The target is a DUF4287 domain-containing protein from Bacteroidota.

Target sequence: MSFQAYLDNIEKNTGKSPADFVKLAEEKGFAEKGKIKPTVKATEITNWLKETFALGHGHAMAMYAYIKGKRE

Starting nanobody, numbered sequentially rather than by an antibody scheme: QVQLVESGGGLVQAGGSLRLSCAASGRTSSILTVGWFRQAPGKERDIVAAILWSTGNAYYADSVKGRFTISRDNAKNTVYLQMNSLKPEDTAVYYCNAKYYDRSRGRLGESWGQGTQVTVSS

Structure prediction before any mutation:
């Protein structure tokens, strides 16, 4: 499954765009001004995504990459 | 505000089954996800399974995959955890959790149930 297909599925299933997830990560305290804070581990974010949005591992990894700055 | 009440815990022999229920009330239209967590004595509370309210898509921890099934009754605002092939290591207090989005505040919130004990004897 492609990176974009993961993001499209997440939006379809949750009703939230990738930009919405960036804002939610900032509100959660994982990121600031578009950058993940240095003290925050990848597993903290991926576990949050799995637990809060019922994402599978591949989807959580794709959204983590997007929050980190990947677009393509 | 979302309130959660768990039921269905108890004592069962290894290899047996139990079904937990979590009844949600209050502002249930704001629910994103309902999940089951468990905590064994001396351990941290760990995710067991979660279900997306809108679609029914489910996430399972690896330790329960293939044995446990989370489901939702759309008419009753109730989530179930069907636990099959139970093992002594499944012994824990099981908590229901709801994650919800408060659109007026732009924030995520959560609610927890009081927990229900599951004990699996060998």
């Amino acid at each position: 499954m492609s990176f974009q297909a993961y993001l499209d599925n997440i939006e379809k299933n949750t009703g939230k765009s990738p930009a919405d997830f960036v804002k939610l990560a900032e509100e959660k305290g994982f990121a600031e001004k578009g950058k993940i804070k240095p003290t925050v581990k990848a597993t903290e974010i991926t576990n949050w995504l799995k637990e809060t949005f019922a994402l599978g591992h591949g989807h959580a990894m794709a959204m983590y990459a997007y929050i980190k700055g990947k677009r393509e | 505000q979302v309130q959660l009440v768990e039921s269905g815990g108890g004592l069962v022999q290894a290899g047996g089954s139990l079904r937990l229920s979590c009844a949600a009330s209050g502002r249930t239209s704001s629910i994103l996800t309902v999940g089951w967590f468990r905590q064994a004595p001396g351990k941290e509370r760990d995710i067991v399974a979660a279900i997306l309210w809108s679609t029914g898509n489910a996430y399972y921890a690896d330790s329960v995959k293939g044995r446990f099934t989370i489901s939702r009754d759309n008419a009753k605002n109730t989530v179930y955890l069907q636990m099959n092939s139970l093992k002594p290591e499944d012994t824990a207090v099981y908590y229901c959790n709801a994650k919800y989005y408060d659109r007026s505040r732009g924030r995520l919130g959560e609610s927890w149930g009081q927990g229900t004990q599951v004990t699996v004897s060998s």

All structures and binding outcomes here are computed predictions, not experimental measurements.

## Design 1: Thr55Ala/Tyr101Ala

The binder's Thr55, in CDR2, rests against target Asn13, and its Tyr101, in CDR3, against target Leu24. With both cut back to alanine, predicted affinity is much lower, and the starting nanobody remains the parent sequence. The variant cannot be placed reliably on the target. Lost packing is a plausible cause, but either mutation could be responsible.

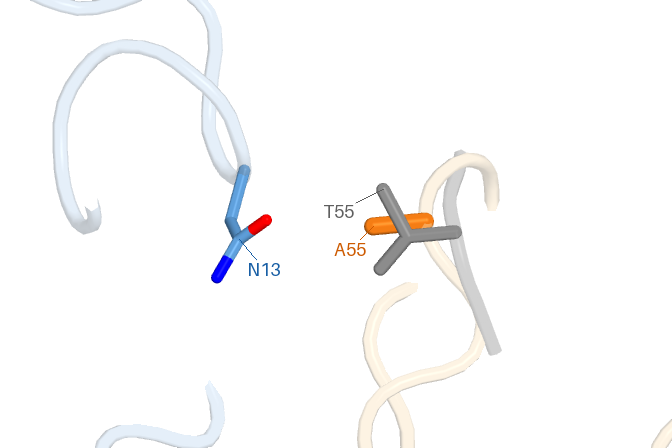
Thr55Ala overlaid on the parent's pose near target Asn13, with the old side chain gray, the new one orange and the target blue. Here and below, any dashes link polar atoms that lie close in one sampled model; the text goes by what most predictions agree on, which may be fewer bonds.

## Design 2: Leu52Asn/Asn57Met

Both mutations fall in CDR2, where Leu52 lies against target Asn13 and Thr14, and Asn57 grazes target Asn13 and Ala54. Predicted binding is reduced, and the pair is dropped. The new contacts are uncertain. A polar amide may replace leucine's nonpolar surface poorly, although the methionine could also contribute.

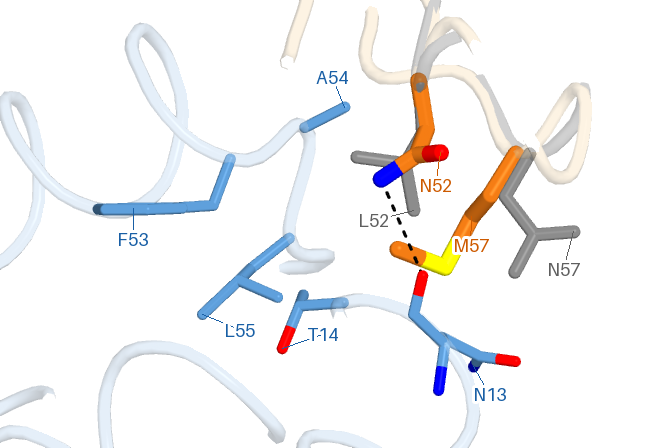
Leu52Asn/Asn57Met with target Asn13, Thr14, Phe53, Ala54 and Leu55.

## Design 3: Thr33His/Tyr59Asp

Thr33 in CDR1 touches target Thr52 and hydrogen-bonds to its backbone, while Tyr59 in CDR2 leans on target Lys50 and Ala54. Replacing both gives much lower predicted affinity, so neither mutation is kept. No dependable complex emerges. Histidine probably cannot reproduce threonine's short hydrogen-bonding reach, and aspartate lacks tyrosine's broad ring.

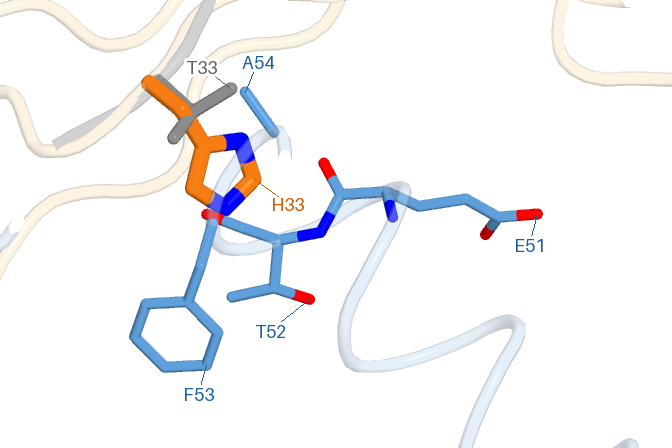
Thr33His superimposed on the parent's pose, beside target Glu51, Thr52, Phe53 and Ala54.

## Design 4: Tyr101Trp

This mutation enlarges the CDR3 ring that meets target Leu24. Predicted binding is sharply reduced, and tyrosine stays. The binder's position becomes uncertain, so contacts offer no explanation. In this parent sequence, the loop may have trouble accommodating the larger indole.

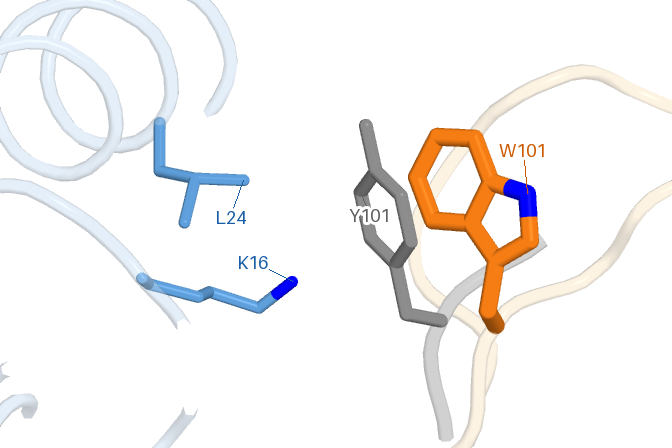
Tyr101Trp laid onto the parent's pose, with target Lys16 and Leu24.

## Design 5: Leu32Trp/Ala58Val

Leu32 in CDR1 makes a hydrophobic contact with target Phe53, and Ala58 in CDR2 only brushes target Ala54. When both are enlarged, predicted affinity is far lower, and the parent sequence stands. There is no trustworthy arrangement to inspect, but crowding at either position is a reasonable guess.

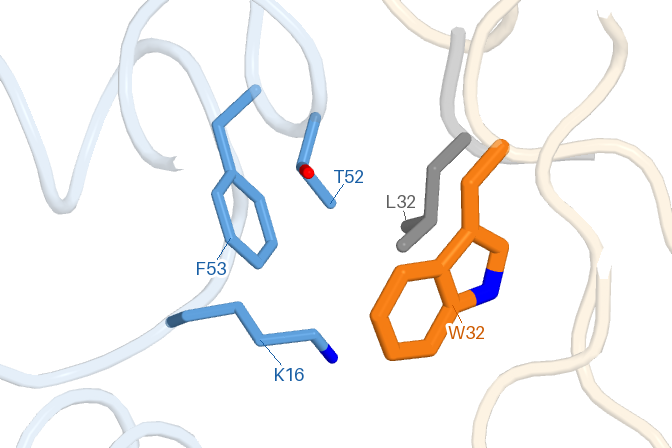
Leu32Trp beside target Lys16, Thr52 and Phe53.

## Design 6: Leu52Ile/Ser54Ala

In CDR2, Leu52 contacts target Asn13 and Thr14, and Ser54 hydrogen-bonds to the backbone of that same Asn13. The pair greatly reduces predicted binding and is discarded. How the variant would sit is unresolved. Isoleucine branches closer to the backbone than leucine, and alanine has no hydroxyl, so altered shape, a lost bond or both may matter.

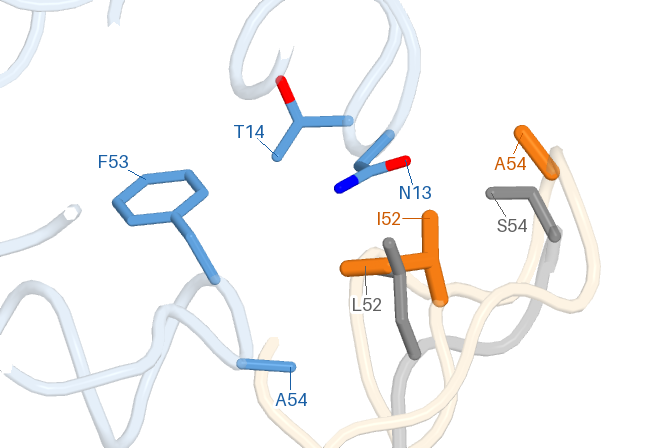
Leu52Ile/Ser54Ala with target Asn13, Thr14, Phe53 and Ala54.

## Design 7: Tyr101Arg

The binder's aromatic contact with target Leu24 is exchanged for a long, positively charged side chain. Predicted affinity is much lower, and the mutation is set aside. No clear binding geometry is found. A flexible, charged residue may be a poor substitute for a ring beside leucine.

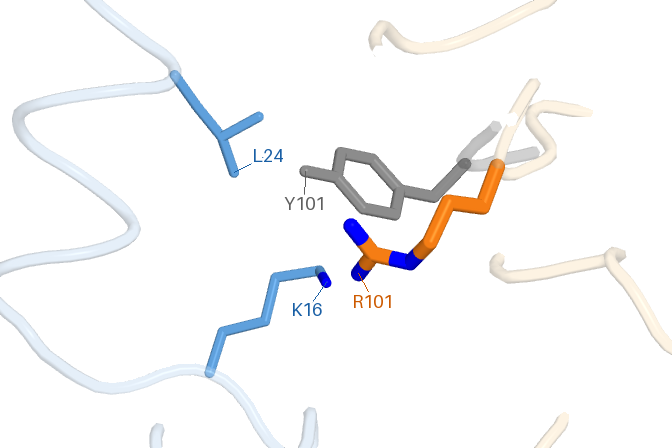
Tyr101Arg overlaid on the parent's pose, near target Lys16 and Leu24.

## Design 8: Thr33Val

Binder Thr33, which touches target Thr52 and bonds to its backbone, becomes a residue of nearly the same shape. Predicted binding is strongly reduced, so threonine is retained. Although the resulting complex is uncertain, the comparison is informative. Valine has a methyl where threonine has a hydroxyl, which suggests that the hydrogen bond is what matters here.

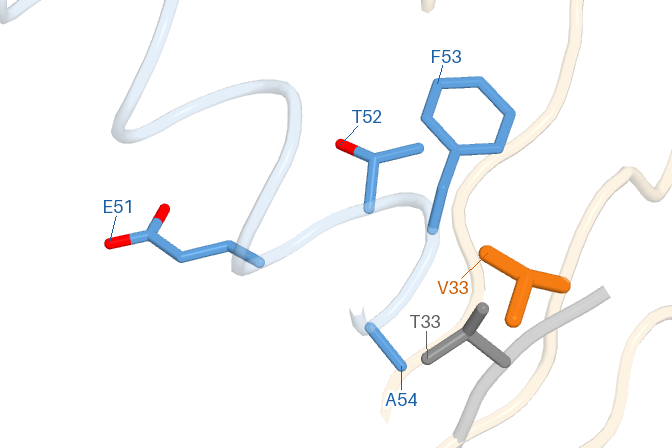
Thr33Val with target Glu51, Thr52, Phe53 and Ala54.

## Design 9: Tyr101Phe/Leu108Val

Tyr101 and Leu108, both in CDR3, share target Leu24 as a partner. The first loses its hydroxyl and the second is shortened. The result is far lower predicted affinity, and the parent sequence is kept. Without a reliable placement the cause is open: valine may reach too little of the target, or the hydroxyl may help organize the loop.

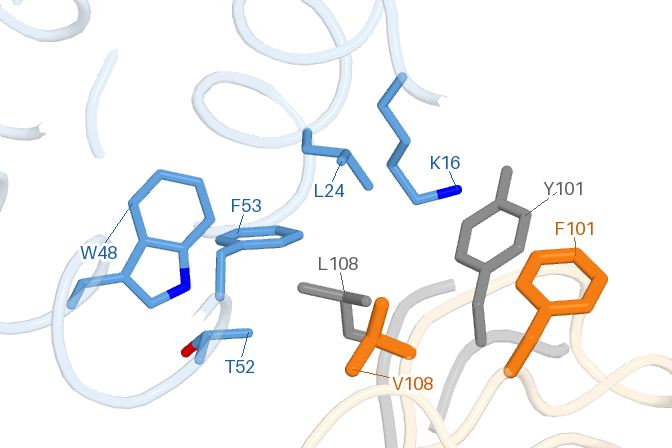
Tyr101Phe/Leu108Val superimposed on the parent's pose, with target Lys16, Leu24, Trp48, Thr52 and Phe53.

## Design 10: Ala50Leu

Ala50 in CDR2 sits just within reach of target Lys50, Glu51 and Ala54. With leucine there, predicted affinity is much lower, and alanine stays. The variant has no well-defined position on the target. The space around the alanine methyl is probably too tight for leucine, as a light contact need not imply a cavity.

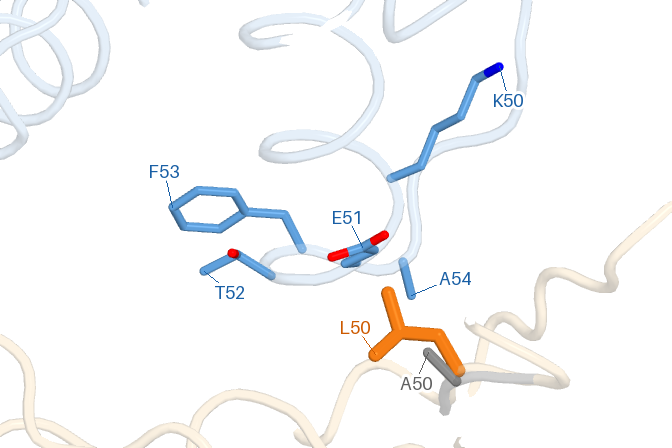
Ala50Leu laid onto the parent's pose, alongside target residues Lys50 through Ala54.

## Design 11: Ser54Asn

Ser54, the CDR2 residue bonded to the backbone of target Asn13, becomes a longer polar residue. Predicted binding is improved, and this design becomes the parent sequence. Asn54 makes no persistent target contact here, but binder Leu52 gains one with target Phe53. The benefit may therefore be indirect, arising from a shift in the loop.

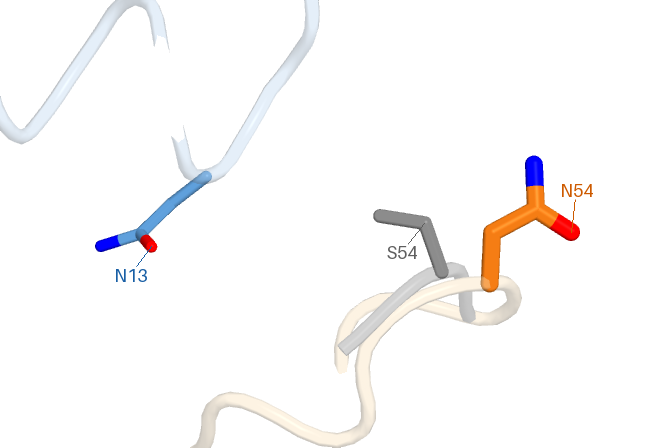
Ser54Asn beside target Asn13.

## Design 12: Leu52Thr/Arg107Gln

Binder Leu52 now lies against target Asn13 and Phe53, while Arg107 in CDR3 meets target Glu27. Predicted affinity is lower after the double mutation, which is not carried forward.

Binder Thr52 only skims target Asn13, Phe53 and Ala54, and Gln107 hardly reaches target Glu27. Binder Leu32 also loses target Phe53, though binder Thr55 gains a hydrogen bond to the target's Asn13 backbone. Less hydrophobic surface and the loss of a positive charge beside glutamate could both contribute.

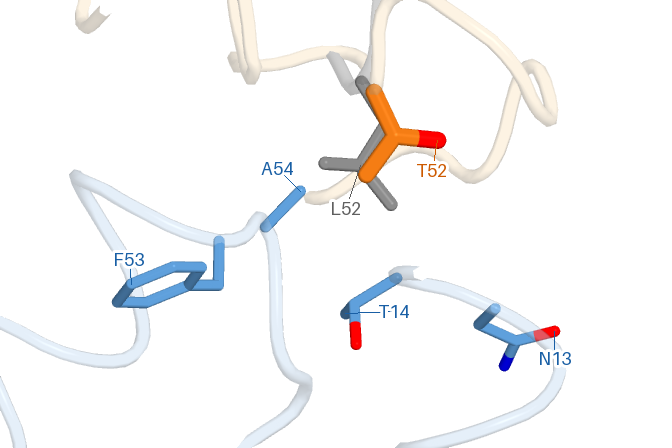
Leu52Thr with target Asn13, Thr14, Phe53 and Ala54.

## Design 13: Tyr59Phe/Leu108Glu

Binder Tyr59, against target Lys50 and Ala54, loses its hydroxyl, and binder Leu108, against target Leu24, becomes acidic. Predicted binding is greatly reduced, and both mutations are dropped. The modelled complex is too uncertain to read. A carboxylate on a hydrophobic patch is likely to be costly, but its effect cannot be separated from that of the missing hydroxyl.

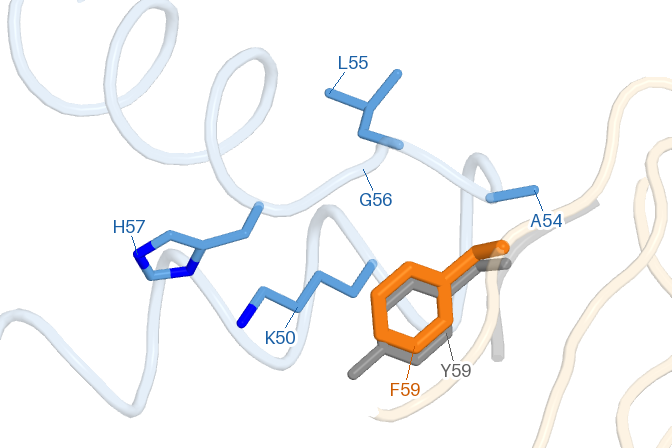
Tyr59Phe with target Lys50, Ala54, Leu55, Gly56 and His57.

## Design 14: Leu32Pro/Tyr59Gly

These mutations replace the CDR1 leucine touching target Phe53 and the CDR2 tyrosine touching target Lys50 and Ala54. The design has far lower predicted affinity, leaving the parent sequence in place. No convincing orientation emerges. Proline restricts the backbone, while glycine loosens it and removes the ring, so loop shape and packing may both suffer.

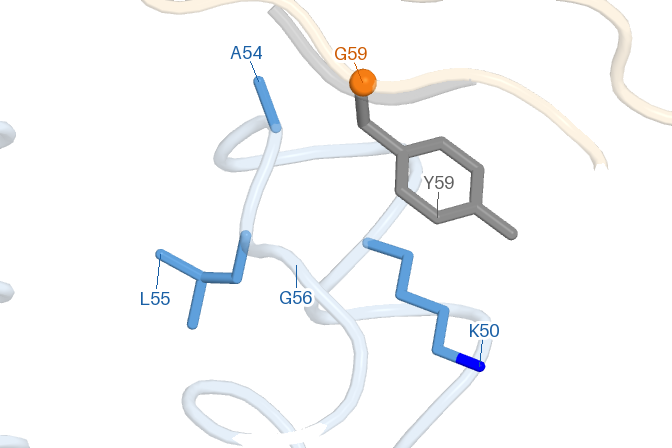
Tyr59Gly overlaid on the parent's pose, near target Lys50, Ala54, Leu55 and Gly56.

## Design 15: Leu108Ile/Gly109Leu

In CDR3, Leu108 contacts target Leu24, and Gly109 has no lasting partner on the target. Predicted affinity is higher, and both mutations join Ser54Asn in the parent sequence. Ile108 keeps target Leu24 and also reaches target Thr52 and Phe53, suggesting that its branching suits this largely nonpolar patch. Leu109 makes no consistent target contact but may shape the loop, so the credit belongs to the pair.

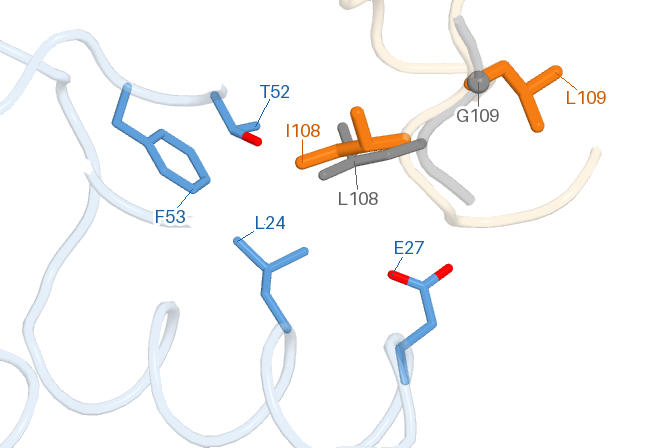
Leu108Ile/Gly109Leu with target Leu24, Glu27, Thr52 and Phe53.

## Design 16: Thr33His/Ile51Met

Binder Thr33 still touches target Thr52 and bonds to its backbone, while Ile51 in CDR2 makes only marginal contact with target Ala54. Mutating both severely reduces predicted binding, and neither change is kept. The new contacts cannot be assigned. Methionine's role is unknown, but the result fits the earlier suggestion that the binder needs its Thr33 hydroxyl.

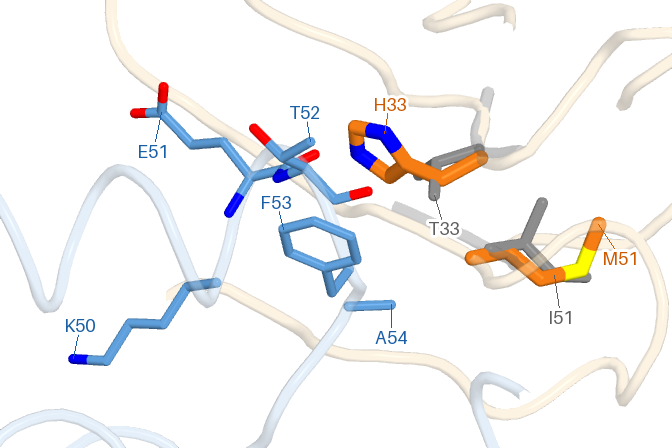
Thr33His/Ile51Met superimposed on the parent's pose, with target residues Lys50 through Ala54.

## Design 17: Thr55Gly/Asn57Gly

In the current parent sequence, Thr55 and Asn57 of CDR2 both rest on target Asn13. Removing both side chains improves predicted binding, and the two glycines are carried forward. Gly55 has no stable target contact, and Gly57 merely grazes target Ala54, so their own contacts do not explain the gain. Glycine permits unusual backbone angles and may let the loop settle more comfortably.

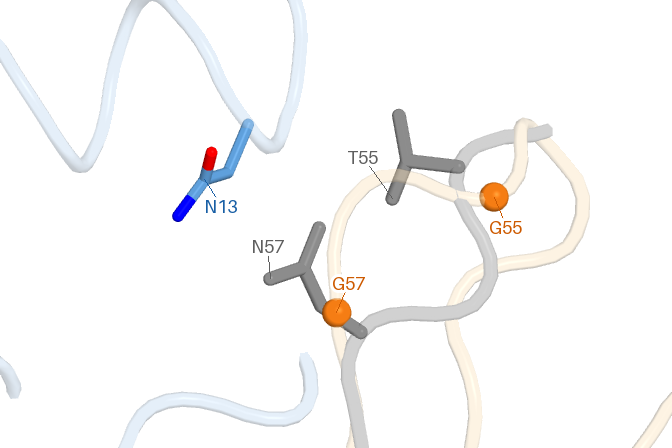
Thr55Gly/Asn57Gly beside target Asn13.

## Design 18: Leu32Ile/Tyr101Trp

Binder Leu32 now leans on target Lys16, and binder Tyr101 only brushes target Leu24. With both mutated, predicted binding is essentially unchanged, and the parent sequence is retained.

Ile32 contacts target Phe53, Trp101 stays at the edge of target Leu24, and the backbone of binder Gly56 gains a hydrogen bond to target Asn13. Tryptophan alone is very costly in design 4. Its tolerance here may reflect a more peripheral position 101, or compensation by isoleucine.

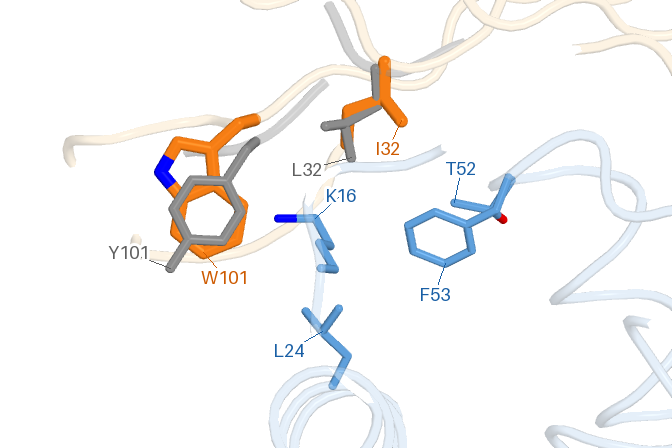
Leu32Ile/Tyr101Trp with target Lys16, Leu24, Thr52 and Phe53.

## Design 19: Leu52Ser/Ile108Phe

Binder Leu52 spans target Asn13, Thr14, Phe53 and Ala54, and binder Ile108 covers target Leu24, Thr52 and Phe53. Shrinking the first and enlarging the second gives much lower predicted affinity, so the pair is rejected.

Phe108 keeps isoleucine's partners and adds target Lys28 and Trp48, while binder Lys99 and Tyr101 gain packing against target Glu51 and Leu24, respectively. However, Ser52 retains only a faint contact with target Ala54, and binder Ala50 loses its packing there. The losses in CDR2 may outweigh the added contacts, or the phenyl ring may itself strain the fit.

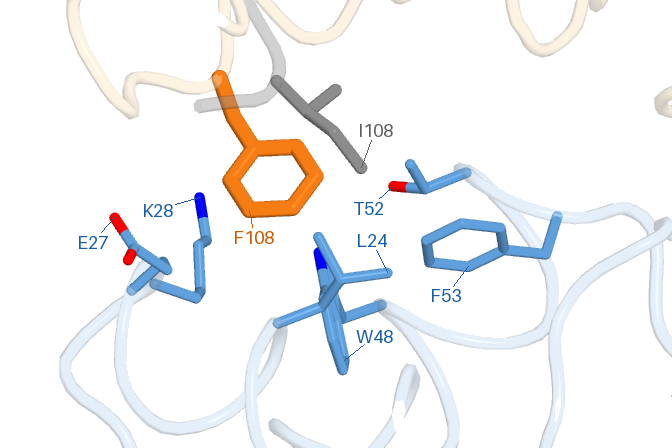
Ile108Phe with target Leu24, Glu27, Lys28, Trp48, Thr52 and Phe53.

## The resulting nanobody

Design 17 is the best overall. It carries Ser54Asn/Thr55Gly/Asn57Gly/Leu108Ile/Gly109Leu, its interface is modelled with confidence, and its predicted affinity is much higher than that of the starting nanobody.

Final sequence: QVQLVESGGGLVQAGGSLRLSCAASGRTSSILTVGWFRQAPGKERDIVAAILWNGGGAYYADSVKGRFTISRDNAKNTVYLQMNSLKPEDTAVYYCNAKYYDRSRGRILESWGQGTQVTVSS

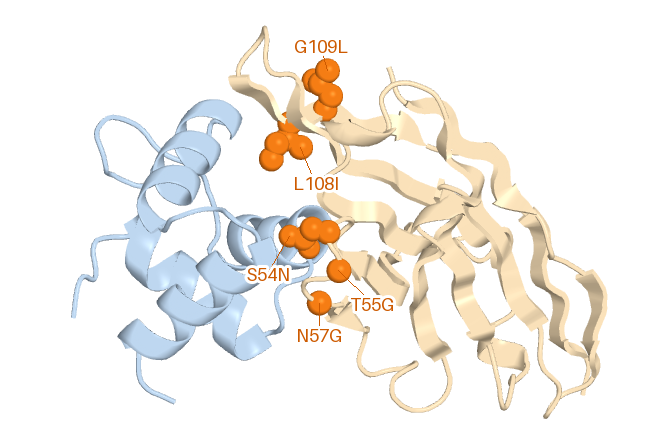
The whole final complex, with the target pale blue, the binder pale orange and side chains that differ from the start as orange spheres.

## What this target wants from a binder

The predictions favor aliphatic side chains around target Phe53. Binder Leu52 covers it along with target Asn13, Thr14 and Ala54, and binder Ile108 along with target Leu24 and Thr52. Nearby, they favor a small residue at binder position 50, against target Ala54, and retain Tyr59 against target Lys50 and Ala54. Binder Leu32 meets target Lys16, binder Lys99 meets target Thr52, and framework residues Phe37 and Ile47 meet target Glu51.

Among polar contacts, the best supported is the hydrogen bond from binder Thr33 to the target's Thr52 backbone. In the final model, binder Asn54 also bonds to the target's Asn13 backbone, and binder Arg107 forms a salt bridge with target Glu27. Glycines at binder positions 55 and 57 are favored together, possibly for loop shape.

The predictions argue against removing the binder's Thr33 hydroxyl, adding bulk at position 50 or placing arginine at 101, where tolerance of tryptophan depends on the surrounding sequence. Paired mutations give less direct warnings against replacing Leu52 or Tyr59, putting tryptophan or proline at 32, and making position 108 smaller, acidic or aromatic.